Antibody Fv variants against the BclA C-terminal domain-containing protein

The target is the BclA C-terminal domain-containing protein from Bacillota, possibly one domain of it: MILGGTNIPLSNNQSLGNFTVNASNDIFTIPVTGRYHLTYQVNTTTSLLAGTRLLLNASTPIPGSIFSPTLSTSNYSNNLITNLNAGNTISLQLFGILSVVNLVGGGSTGASLTIIRID

The starting Fv, numbered sequentially along each chain, is: VH: EVQLVQSGAEVKKPGASVKVSCKASGYTSTYSYDHWVRQAPGQGLEWIGGIFPPSGETKYRRKFQGRVTMTADTSTSTVYMELSSLRSEDTAVYYCTRIDMNSFFGEKEYWGQGTLVTVSS VL: DVQVTQSPSSLSASVGDRVTITCRSSQSISSILGYYLLSWYLHKPGKAPQLLIYGASNRASGVPDRFSGSGSGTDFTLTISSLQPEDFATYYCLQHYNYRGTFGQGTKVEIK

Here is the predicted structure of the unmutated complex.
Amino acid sequence: MILGGTNIPLSNNQSLGNFTVNASNDIFTIPVTGRYHLTYQVNTTTSLLAGTRLLLNASTPIPGSIFSPTLSTSNYSNNLITNLNAGNTISLQLFGILSVVNLVGGGSTGASLTIIRID
Amino acid sequence: EVQLVQSGAEVKKPGASVKVSCKASGYTSTYSYDHWVRQAPGQGLEWIGGIFPPSGETKYRRKFQGRVTMTADTSTSTVYMELSSLRSEDTAVYYCTRIDMNSFFGEKEYWGQGTLVTVSS
Amino acid sequence: DVQVTQSPSSLSASVGDRVTITCRSSQSISSILGYYLLSWYLHKPGKAPQLLIYGASNRASGVPDRFSGSGSGTDFTLTISSLQPEDFATYYCLQHYNYRGTFGQGTKVEIK
């Protein structure tokens, strides 16, 4: 048995500044070493047995970014402050999924990720 | 190291019930989704059902709905599967599995050693 | 419940052969995220099943690179590029839908 984990593409309404993003719009590169405020939300069309987290360098869950609800839900969010180095990558992952995942659309936010350097 | 240890083999008569336990030992997350799978002699693998221990929510294959009950005791890291109204066709090795829902892409899974349940008159 | 049909039911092959096994789901199970809840397992008598491929195409940890998975929609394939002696076993696909799983019927890979 396996649960799926996947990066959430964040292609709409990007405001990147000096950040860069990969072609799939799901991996964001930090431009400057510093202290960062990270916030995200994910809204699914149905309730899921799932969690959300931010991945550092594609593989490492960022402590404090993980939201692991004990009941199925369709709204996922978290925020944290952490230190990041230039060249680190950040991605938003939905994990623990045993069903089809669709994000809310039609003018409503399906997912968002905000990364702000605060030093 | 994580191990799933199942209860021992059972011999039952038709119409009886069996309850198989599956205990996790070692250091593992309690955020998991646990499944039961069986294999009857000469047959393929058959998925029975799953349980989400944090809430106790269960999902069963329609074929088993009404005959199977899965429960979890999170304090002992143990899940149970009870199958009632046993028939000879229920003779099989029953496996428990645990998927660590905190794993990277859901790829960390653990399997129990299997429990032989024999249903004969 | 989703129905899953696996073919062939058995095959004979020699060490070094390329082997392909197919799995067809009665429902297309995909998401906007491009992820399929389909896995491939290897099973030998007396042992628990071993995960080979998850998410249709991702190799599980420790699985040799001769194993690969592909496919989308309703049709999925496991390929063994160069069969080794330890690869003679029964292979199963597993499809999840609505938190329930369905195994294919299995494919027994035998030495020729």
């Amino acid at each position: 048995m396996i649960l799926g984990g996947t990066n959430i593409p964040l292609s709409n309404n990007q405001s990147l500044g000096n950040f860069t993003v990969n072609a799939s719009n799901d991996i964001f590169t930090i431009p400057v070493t510093g202290r960062y405020h990270l916030t995200y939300q994910v809204n699914t069309t149905t309730s899921l047995l799932a969690g959300t987290r931010l991945l550092l360098n594609a593989s490492t869950p960022i402590p404090g970014s993980i939201f692991s609800p004990t009941l199925s839900t369709s709204n996922y969010s978290n925020n944290l402050i952490t230190n990041l180095n230039a060249g680190n990558t950040i991605s938003l992952q939905l994990f623990g999924i045993l069903s089809v995942v669709n994000l809310v659309g039609g003018g409503s936010t399906g997912a968002s990720l905000t990364i702000i350097r605060i030093d | 190291e994580v191990q799933l240890v199942q209860s021992g083999a059972e011999v039952k008569k038709p119409g009886a019930s069996v309850k198989v336990s599956c205990k996790a030992s070692g250091y593992t997350s309690t955020y998991s989704y646990d499944h039961w799978v069986r294999q009857a002699p000469g047959q393929g693998l058959e998925w029975i059902g799953g349980i989400f221990p944090p809430s106790g929510e269960t999902k069963y294959r329609r074929k088993f709905q009404g005959r199977v009950t899965m429960t979890a005791d999170t304090s002992t890291s143990t899940v149970y599967m009870e199958l009632s109204s046993l028939r000879s066709e229920d003779t099989a090795v029953y496996y428990c599995t645990r998927i660590d829902m905190n794993s990277f892409f859901g790829e960390k899974e653990y399997w129990g050693q299997g429990t032989l349940v024999t249903v004969s008159s | 419940d989703v129905q899953v049909t696996q073919s062939p039911s058995s095959l004979s092959a020699s060490v070094g052969d390329r082997v392909t096994i197919t799995c067809r789901s009665s429902q297309s199970i995909s998401s906007i995220l491009g992820y399929y809840l389909l896995s491939w397992y290897l099973h030998k008598p007396g042992k628990a099943p071993q995960l080979l491929i998850y998410g249709a195409s991702n190799r599980a940890s420790g699985v040799p690179d001769r194993f690969s998975g592909s496919g989308s929609g309703t049709d999925f394939t496991l390929t063994i590029s160069s069969l080794q002696p330890e690869d003679f076993a029964t292979y199963y696909c597993l499809q999840h839908y609505n938190y329930r799983g369905t195994f294919g019927q299995g494919t027994k890979v035998e030495i020729k």

All structures and effects on binding below are a prediction model's plausible estimates, not measurements.

Trial 1 combines heavy-chain E57N in CDR-H2 with F104E and F105E in CDR-H3. The original residues only graze the target: E57 at L49 and S72, F104 at G5 and Q93, and F105 at G4. Predicted affinity decreases sharply, and the starting design remains the parent sequence. No reliable pose emerges. Two new neighboring negative charges may be costly to bring against the target, but the mutations cannot be judged separately.

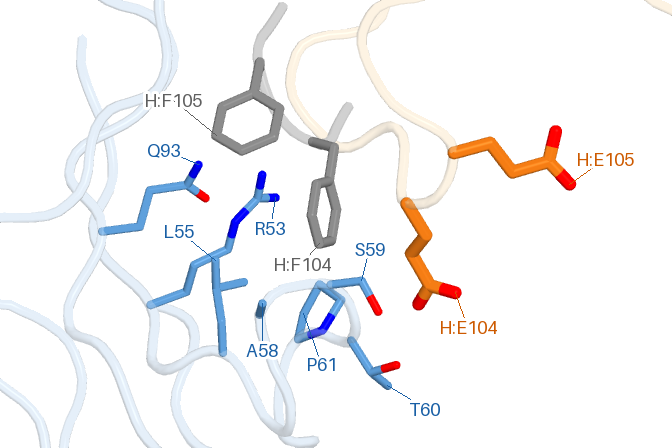
Heavy-chain F104E and F105E are overlaid on the parent's pose near target R53 and Q93, with old side chains gray, new ones orange and target residues blue. Here and below, any dashes link polar atoms that lie close in one sampled model; some don't hold up in repeat predictions, and the text doesn't count them.

Trial 2 makes heavy-chain S103Y and E107D, at positions without lasting contacts, and light-chain Y99F. In CDR-L3, Y99 lies against target L49, L98 and S99 and hydrogen-bonds to the backbones of L49 and L98. The variant comes out far behind in the prediction and cannot be placed with confidence. Losing the hydroxyl that bonds to target L49 is one possible cause, though it is not tested alone.

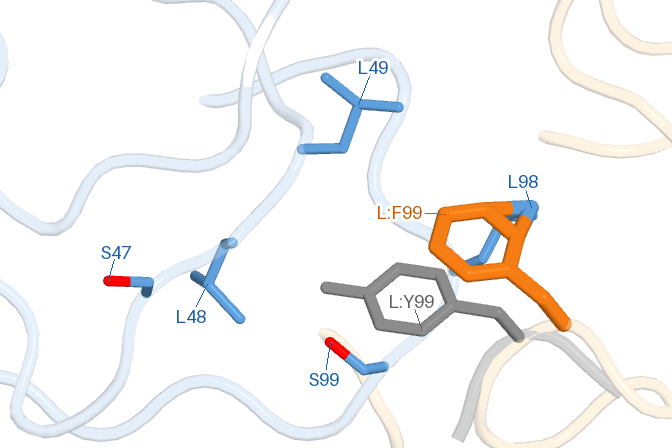
Light-chain Y99F is shown with target L48, L49, L98 and S99.

In trial 3, the heavy chain takes Y33M, S55I and F104S. Y33 rests on target L98, while S55 brushes target T70 and L71, and F104 brushes target G5 and Q93. The set is expected to reduce affinity greatly. Its pose is uncertain, so the removal of two aromatic rings is only a tentative explanation.

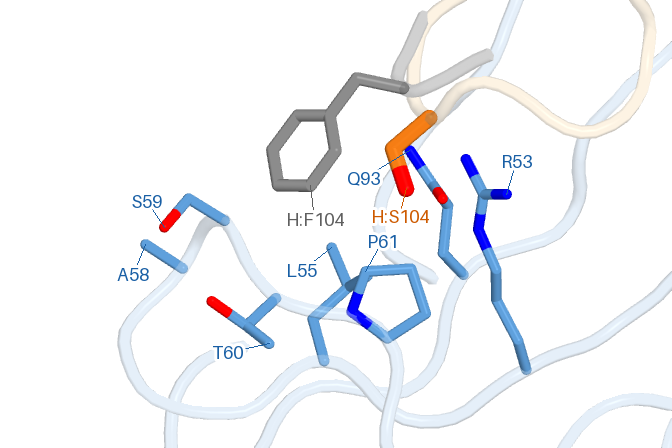
Heavy-chain F104S is overlaid on the parent's pose near target R53 and Q93.

Trial 4 is light-chain H96R, at a CDR-L3 histidine that touches target L98. The predicted effect is positive, and the variant becomes the parent sequence. The arginine itself hardly reaches target L98. However, heavy-chain F104 now meets target Q93, and light-chain I32 and Y35 gain hydrogen bonds to target N102 and V101, respectively. Light-chain I29 loses target V100, and I32 loses its backbone bond to target V101. The benefit may come from the surrounding loops settling differently.

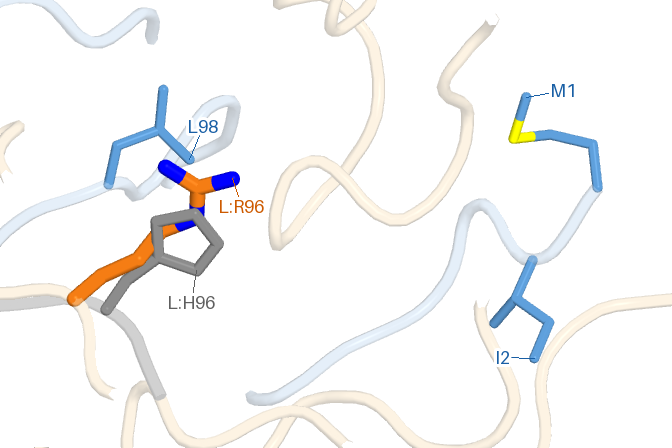
Light-chain H96R is shown with target M1, I2 and L98.

Trial 5 brings together heavy-chain S55M and M101F and light-chain L33R. S55 skims target T70 and L71, M101 nestles among target L49, G96 and L98, and L33 contacts target V101. These mutations are predicted to diminish binding substantially, and they yield no dependable pose. A rigid ring may not fit where the flexible methionine sits, although the other mutations could also be responsible.

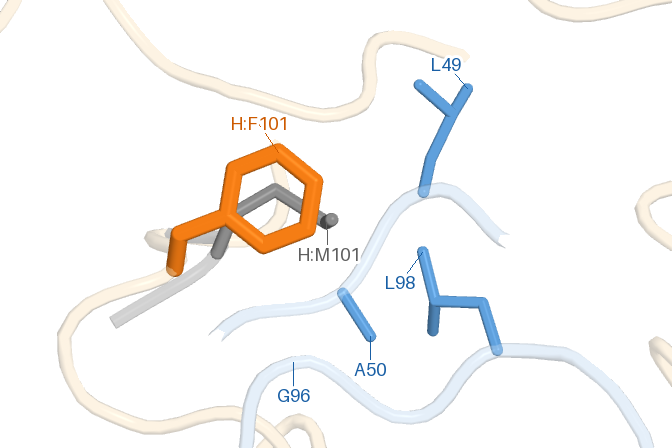
Heavy-chain M101F is overlaid on the parent's pose beside target L49, G96 and L98.

Trial 6 tests light-chain L37D in CDR-L1, where the leucine lies along target I97, L98 and S99. Predicted affinity decreases, so the leucine stays. Aspartate makes only faint contact with target L98 and S99. Light-chain Y35 also loses its hold on target I97 and S99, while light-chain I32 and Y97 gain contacts farther along the target. A short, charged side chain is probably a poor partner for this largely nonpolar stretch.

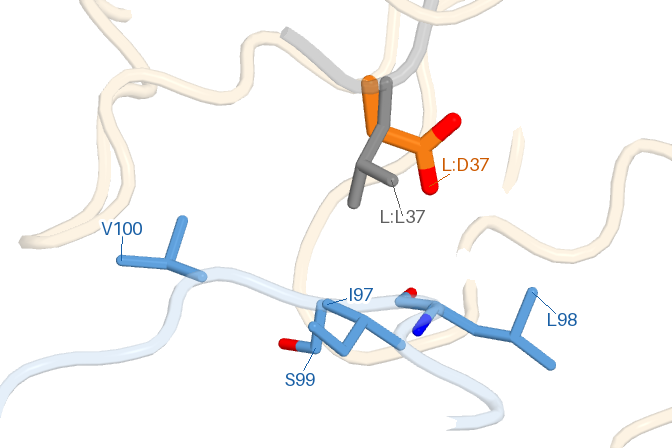
Light-chain L37D is shown along target I97, L98, S99 and V100.

Trial 7 introduces heavy-chain Y31R in CDR-H1. The tyrosine sits against target S68 and F95 and hydrogen-bonds to the backbone of target P69. Predicted affinity is essentially unchanged, and the parent sequence keeps tyrosine. Arginine retains target S68 and bonds to the backbone of target A50 instead, without the F95 contact. This looks like an even exchange between two side chains that can donate hydrogen bonds.

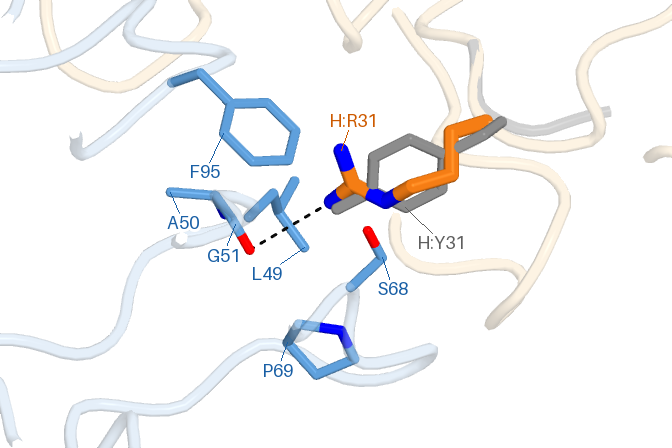
Heavy-chain Y31R is shown with target A50, S68, P69 and F95.

In trial 8, heavy-chain M101V replaces the CDR-H3 methionine that contacts target L49, G96 and L98. The predicted effect is strongly negative, with no trustworthy pose. Since valine is also hydrophobic, nonpolar character alone appears insufficient. The site probably needs methionine's reach and flexibility, which a short, beta-branched residue lacks.

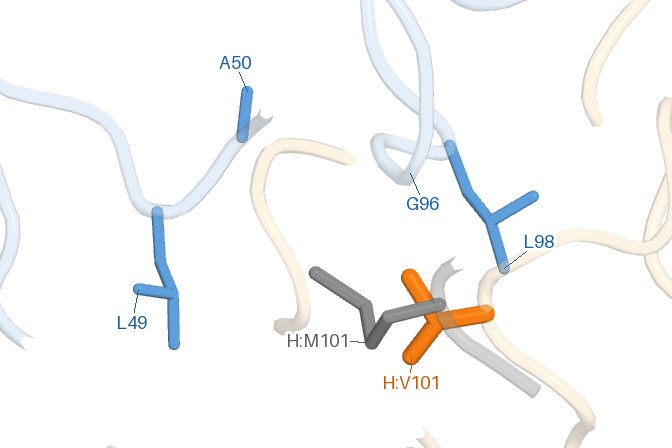
Heavy-chain M101V is shown with target L49, A50, G96 and L98.

Trial 9 makes heavy-chain F104P. In the current parent sequence, F104 touches target Q93, L94 and I97 and forms main-chain hydrogen bonds with target G96 and I97. The mutation is expected to enhance affinity and is carried forward. Proline keeps those bonds and touches target T6, as heavy-chain F105 now does too, and light-chain I32 regains its backbone bond with target V101. Proline may hold CDR-H3 in a shape suited to backbone pairing, which could outweigh the lost aromatic contacts.

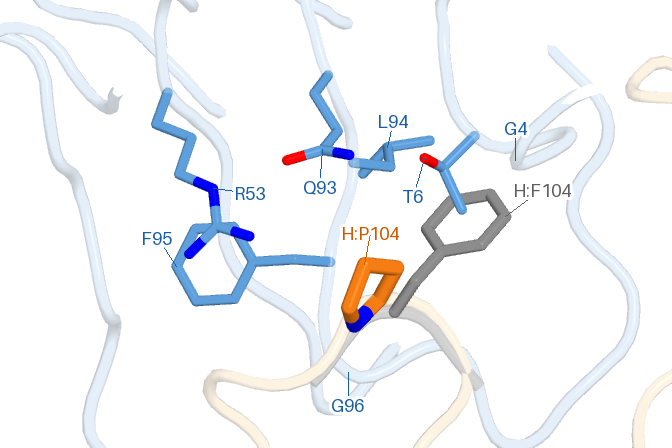
Heavy-chain F104P is shown with target T6, Q93, L94 and G96.

Trial 10 is heavy-chain G106L, at a CDR-H3 glycine that just reaches target L98. It comes out far behind the parent sequence in the prediction. Leucine does contact target G96, I97 and L98, but heavy-chain S103 and P104 lose their backbone bonds to target G96, and heavy-chain I99 leaves target L98. The added bulk seems to pry the loop away from more valuable interactions.

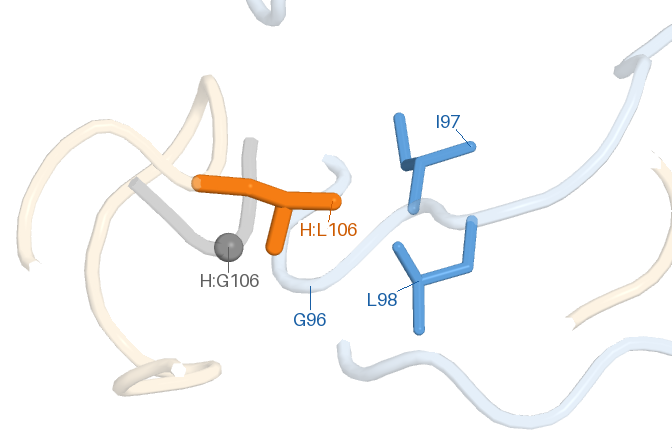
Heavy-chain G106L is shown with target G96, I97 and L98.

Trial 11 tests light-chain N98L in CDR-L3, where the asparagine lightly touches target S99. The predicted effect is negative. The new residue's backbone hydrogen-bonds to target S99 and nothing is lost elsewhere, so the contacts do not explain the result.

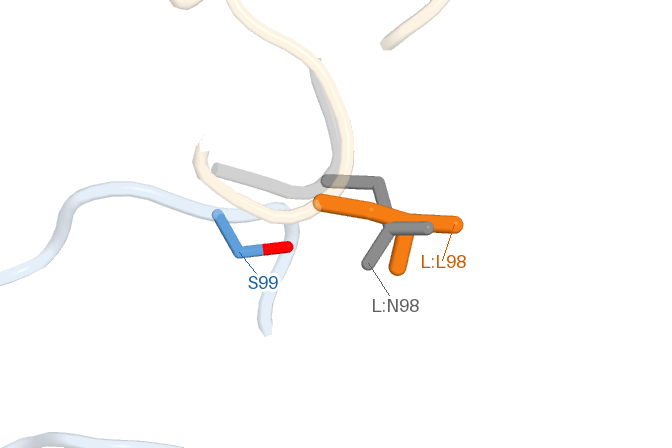
Light-chain N98L is shown beside target S99.

Trial 12 combines heavy-chain M101N and F105D with light-chain I32L. M101 contacts target L49 and G96 and pairs with the G96 backbone, while F105 covers target G5 and T6. I32 touches target N102 and pairs with the backbone of target V101. Predicted affinity decreases steeply, and no convincing complex forms in the model. Making two hydrophobic CDR-H3 residues polar is a plausible cause, though each mutation's share is unknown.

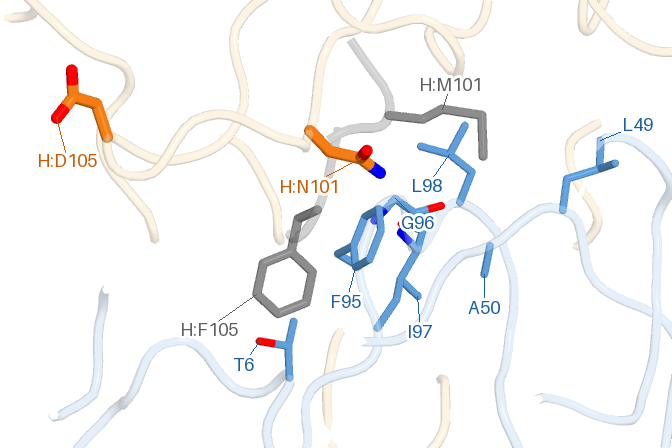
Heavy-chain M101N and F105D are overlaid on the parent's pose near target T6, L49, G96 and L98.

In trial 13, light-chain S57R alters a CDR-L2 residue with no persistent target contact. The variant comes out about level in the prediction and is not kept. Arginine does not engage the target either, which probably explains why the swap matters so little.

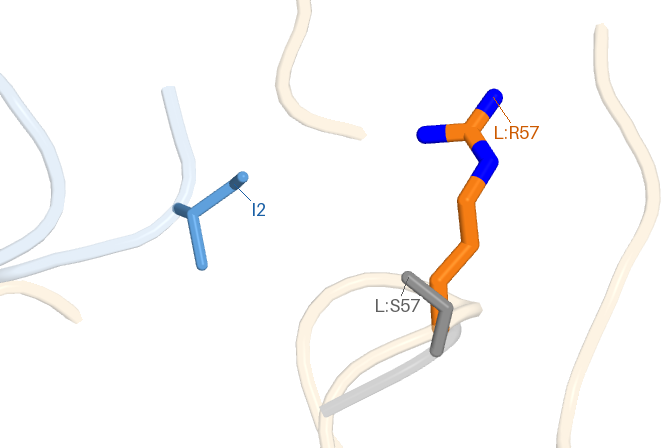
Light-chain S57R is shown with target I2.

Trial 14 makes heavy-chain P54I and P104Y and light-chain Y35N. P54 rests on target T70, and P104 touches target T6 while pairing with the backbone of target G96 and I97. Y35 contacts target I97 and bonds to the backbone of target S99. The combination is predicted to diminish binding greatly. Heavy-chain I54 keeps the T70 contact, and Y104 keeps the backbone bonds while reaching target G5, Q93 and F95. Light-chain N35 disengages, however, and heavy-chain Y31, F52 and M101 lose contacts. The missing tyrosine and the loss of proline rigidity may both contribute.

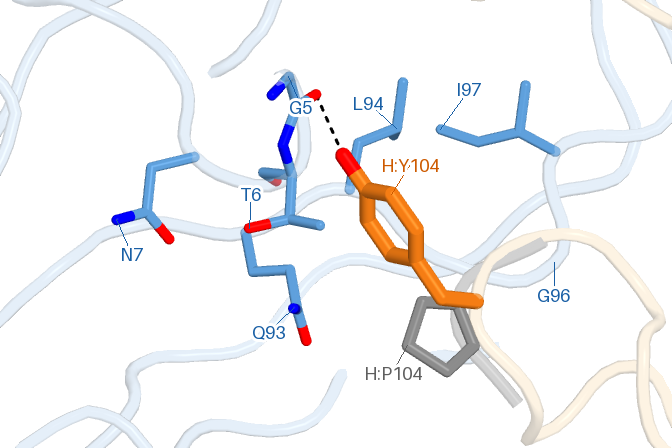
Heavy-chain P104Y is shown with target G5, T6, Q93, G96 and I97.

Trial 15 joins heavy-chain Y31R and S103M with light-chain L33H. Here Y31 contacts target S68 and F95 and bonds to the backbone of target A50, S103 pairs with the backbone of target G96, and L33 touches target I8. The variant comes out ahead in the prediction and becomes the parent sequence.

Heavy-chain R31 hydrogen-bonds to the backbones of target L49, A50, S68 and P69, bridging two loops, and heavy-chain M103 preserves the pairing with target G96. Light-chain H33 bonds to the backbone of target N7 and lies against N7 and P9. The added hydrogen bonds may explain the gain, but Y31R alone is neutral in trial 7, and no single mutation can take the credit.

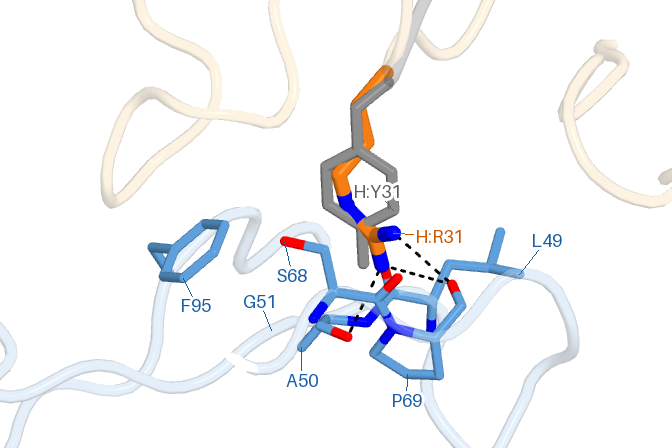
Heavy-chain Y31R is shown among target L49, A50, S68 and P69.

Trial 16 applies heavy-chain R31L to the arginine that bonds to target L49, A50, S68 and P69. The mutation is expected to reduce affinity considerably. Leucine only grazes target S68 and F95, and heavy-chain Y33 loses target L49. Unlike arginine and tyrosine, leucine has no side-chain donor for the target's backbone carbonyls, which likely accounts for the difference.

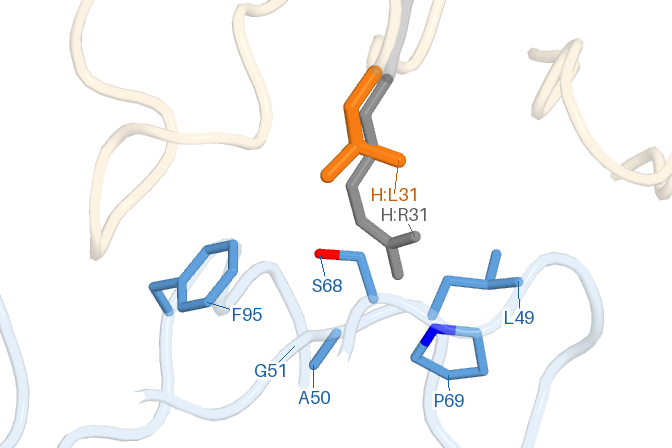
Heavy-chain R31L is shown with target L49, A50, S68, P69 and F95.

Trial 17 combines heavy-chain M101Y and F105L with light-chain Y35V. M101 contacts target L49, G96 and L98, F105 contacts target T6 and I97, and Y35 now touches target I2. The predicted effect is large and negative, and the parent sequence stands. With no reliable pose, crowding at heavy-chain position 101 and the loss of two aromatic contacts remain only possible reasons.

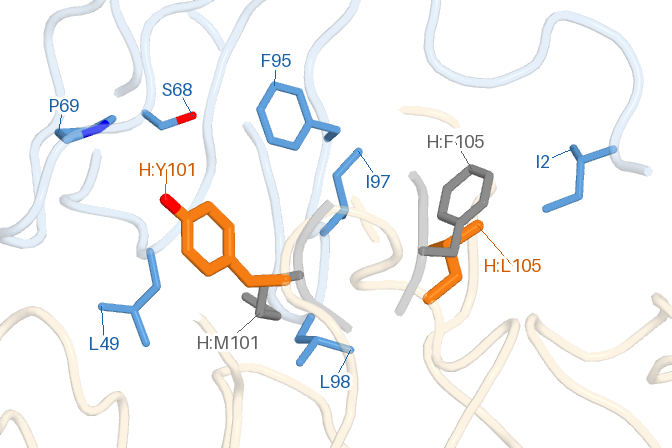
Heavy-chain M101Y and F105L are overlaid on the parent's pose near target L49, F95, I97 and L98.

The best design overall is that of trial 15, which comes out far ahead of the start in the prediction. It carries heavy-chain Y31R, S103M and F104P and light-chain L33H and H96R: VH: EVQLVQSGAEVKKPGASVKVSCKASGYTSTRSYDHWVRQAPGQGLEWIGGIFPPSGETKYRRKFQGRVTMTADTSTSTVYMELSSLRSEDTAVYYCTRIDMNMPFGEKEYWGQGTLVTVSS VL: DVQVTQSPSSLSASVGDRVTITCRSSQSISSIHGYYLLSWYLHKPGKAPQLLIYGASNRASGVPDRFSGSGSGTDFTLTISSLQPEDFATYYCLQRYNYRGTFGQGTKVEIK

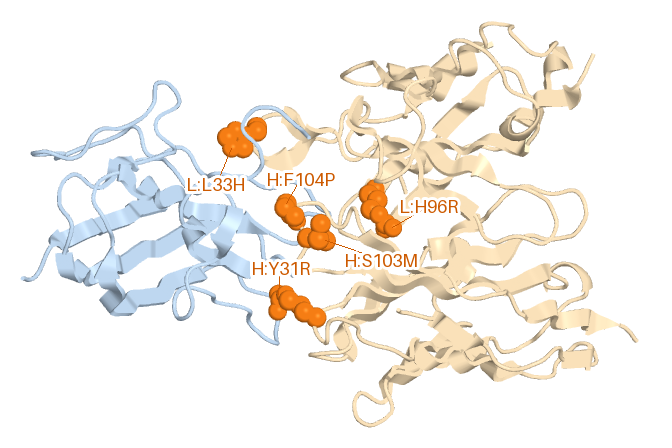
The final complex is shown with the target pale blue, the binder pale orange and side chains that differ from the start as orange spheres.

The predictions favor a binder that pairs with the target's exposed loop backbone while covering target L49 and L98. In the confidently modelled final interface, heavy-chain M103 and P104 form main-chain bonds to the target's G96–I97 segment, with proline preferred to phenylalanine at 104. Heavy-chain Y33 and M101 and light-chain Y99 each contact both target leucines. Single mutations support a long, flexible hydrophobic side chain at heavy-chain 101, a nonpolar one at light-chain 37 and arginine over histidine at light-chain 96. Heavy-chain 31 is best served by a hydrogen-bond donor such as arginine or tyrosine.

The predictions disfavor bulk at heavy-chain 106, a short branched residue at heavy-chain 101, negative charge at light-chain 37, and leucine at heavy-chain 31 or light-chain 98. Keeping the aromatic residues at heavy-chain 33 and 105 and light-chain 35 and 99 also looks prudent, although that evidence comes only from combined mutations.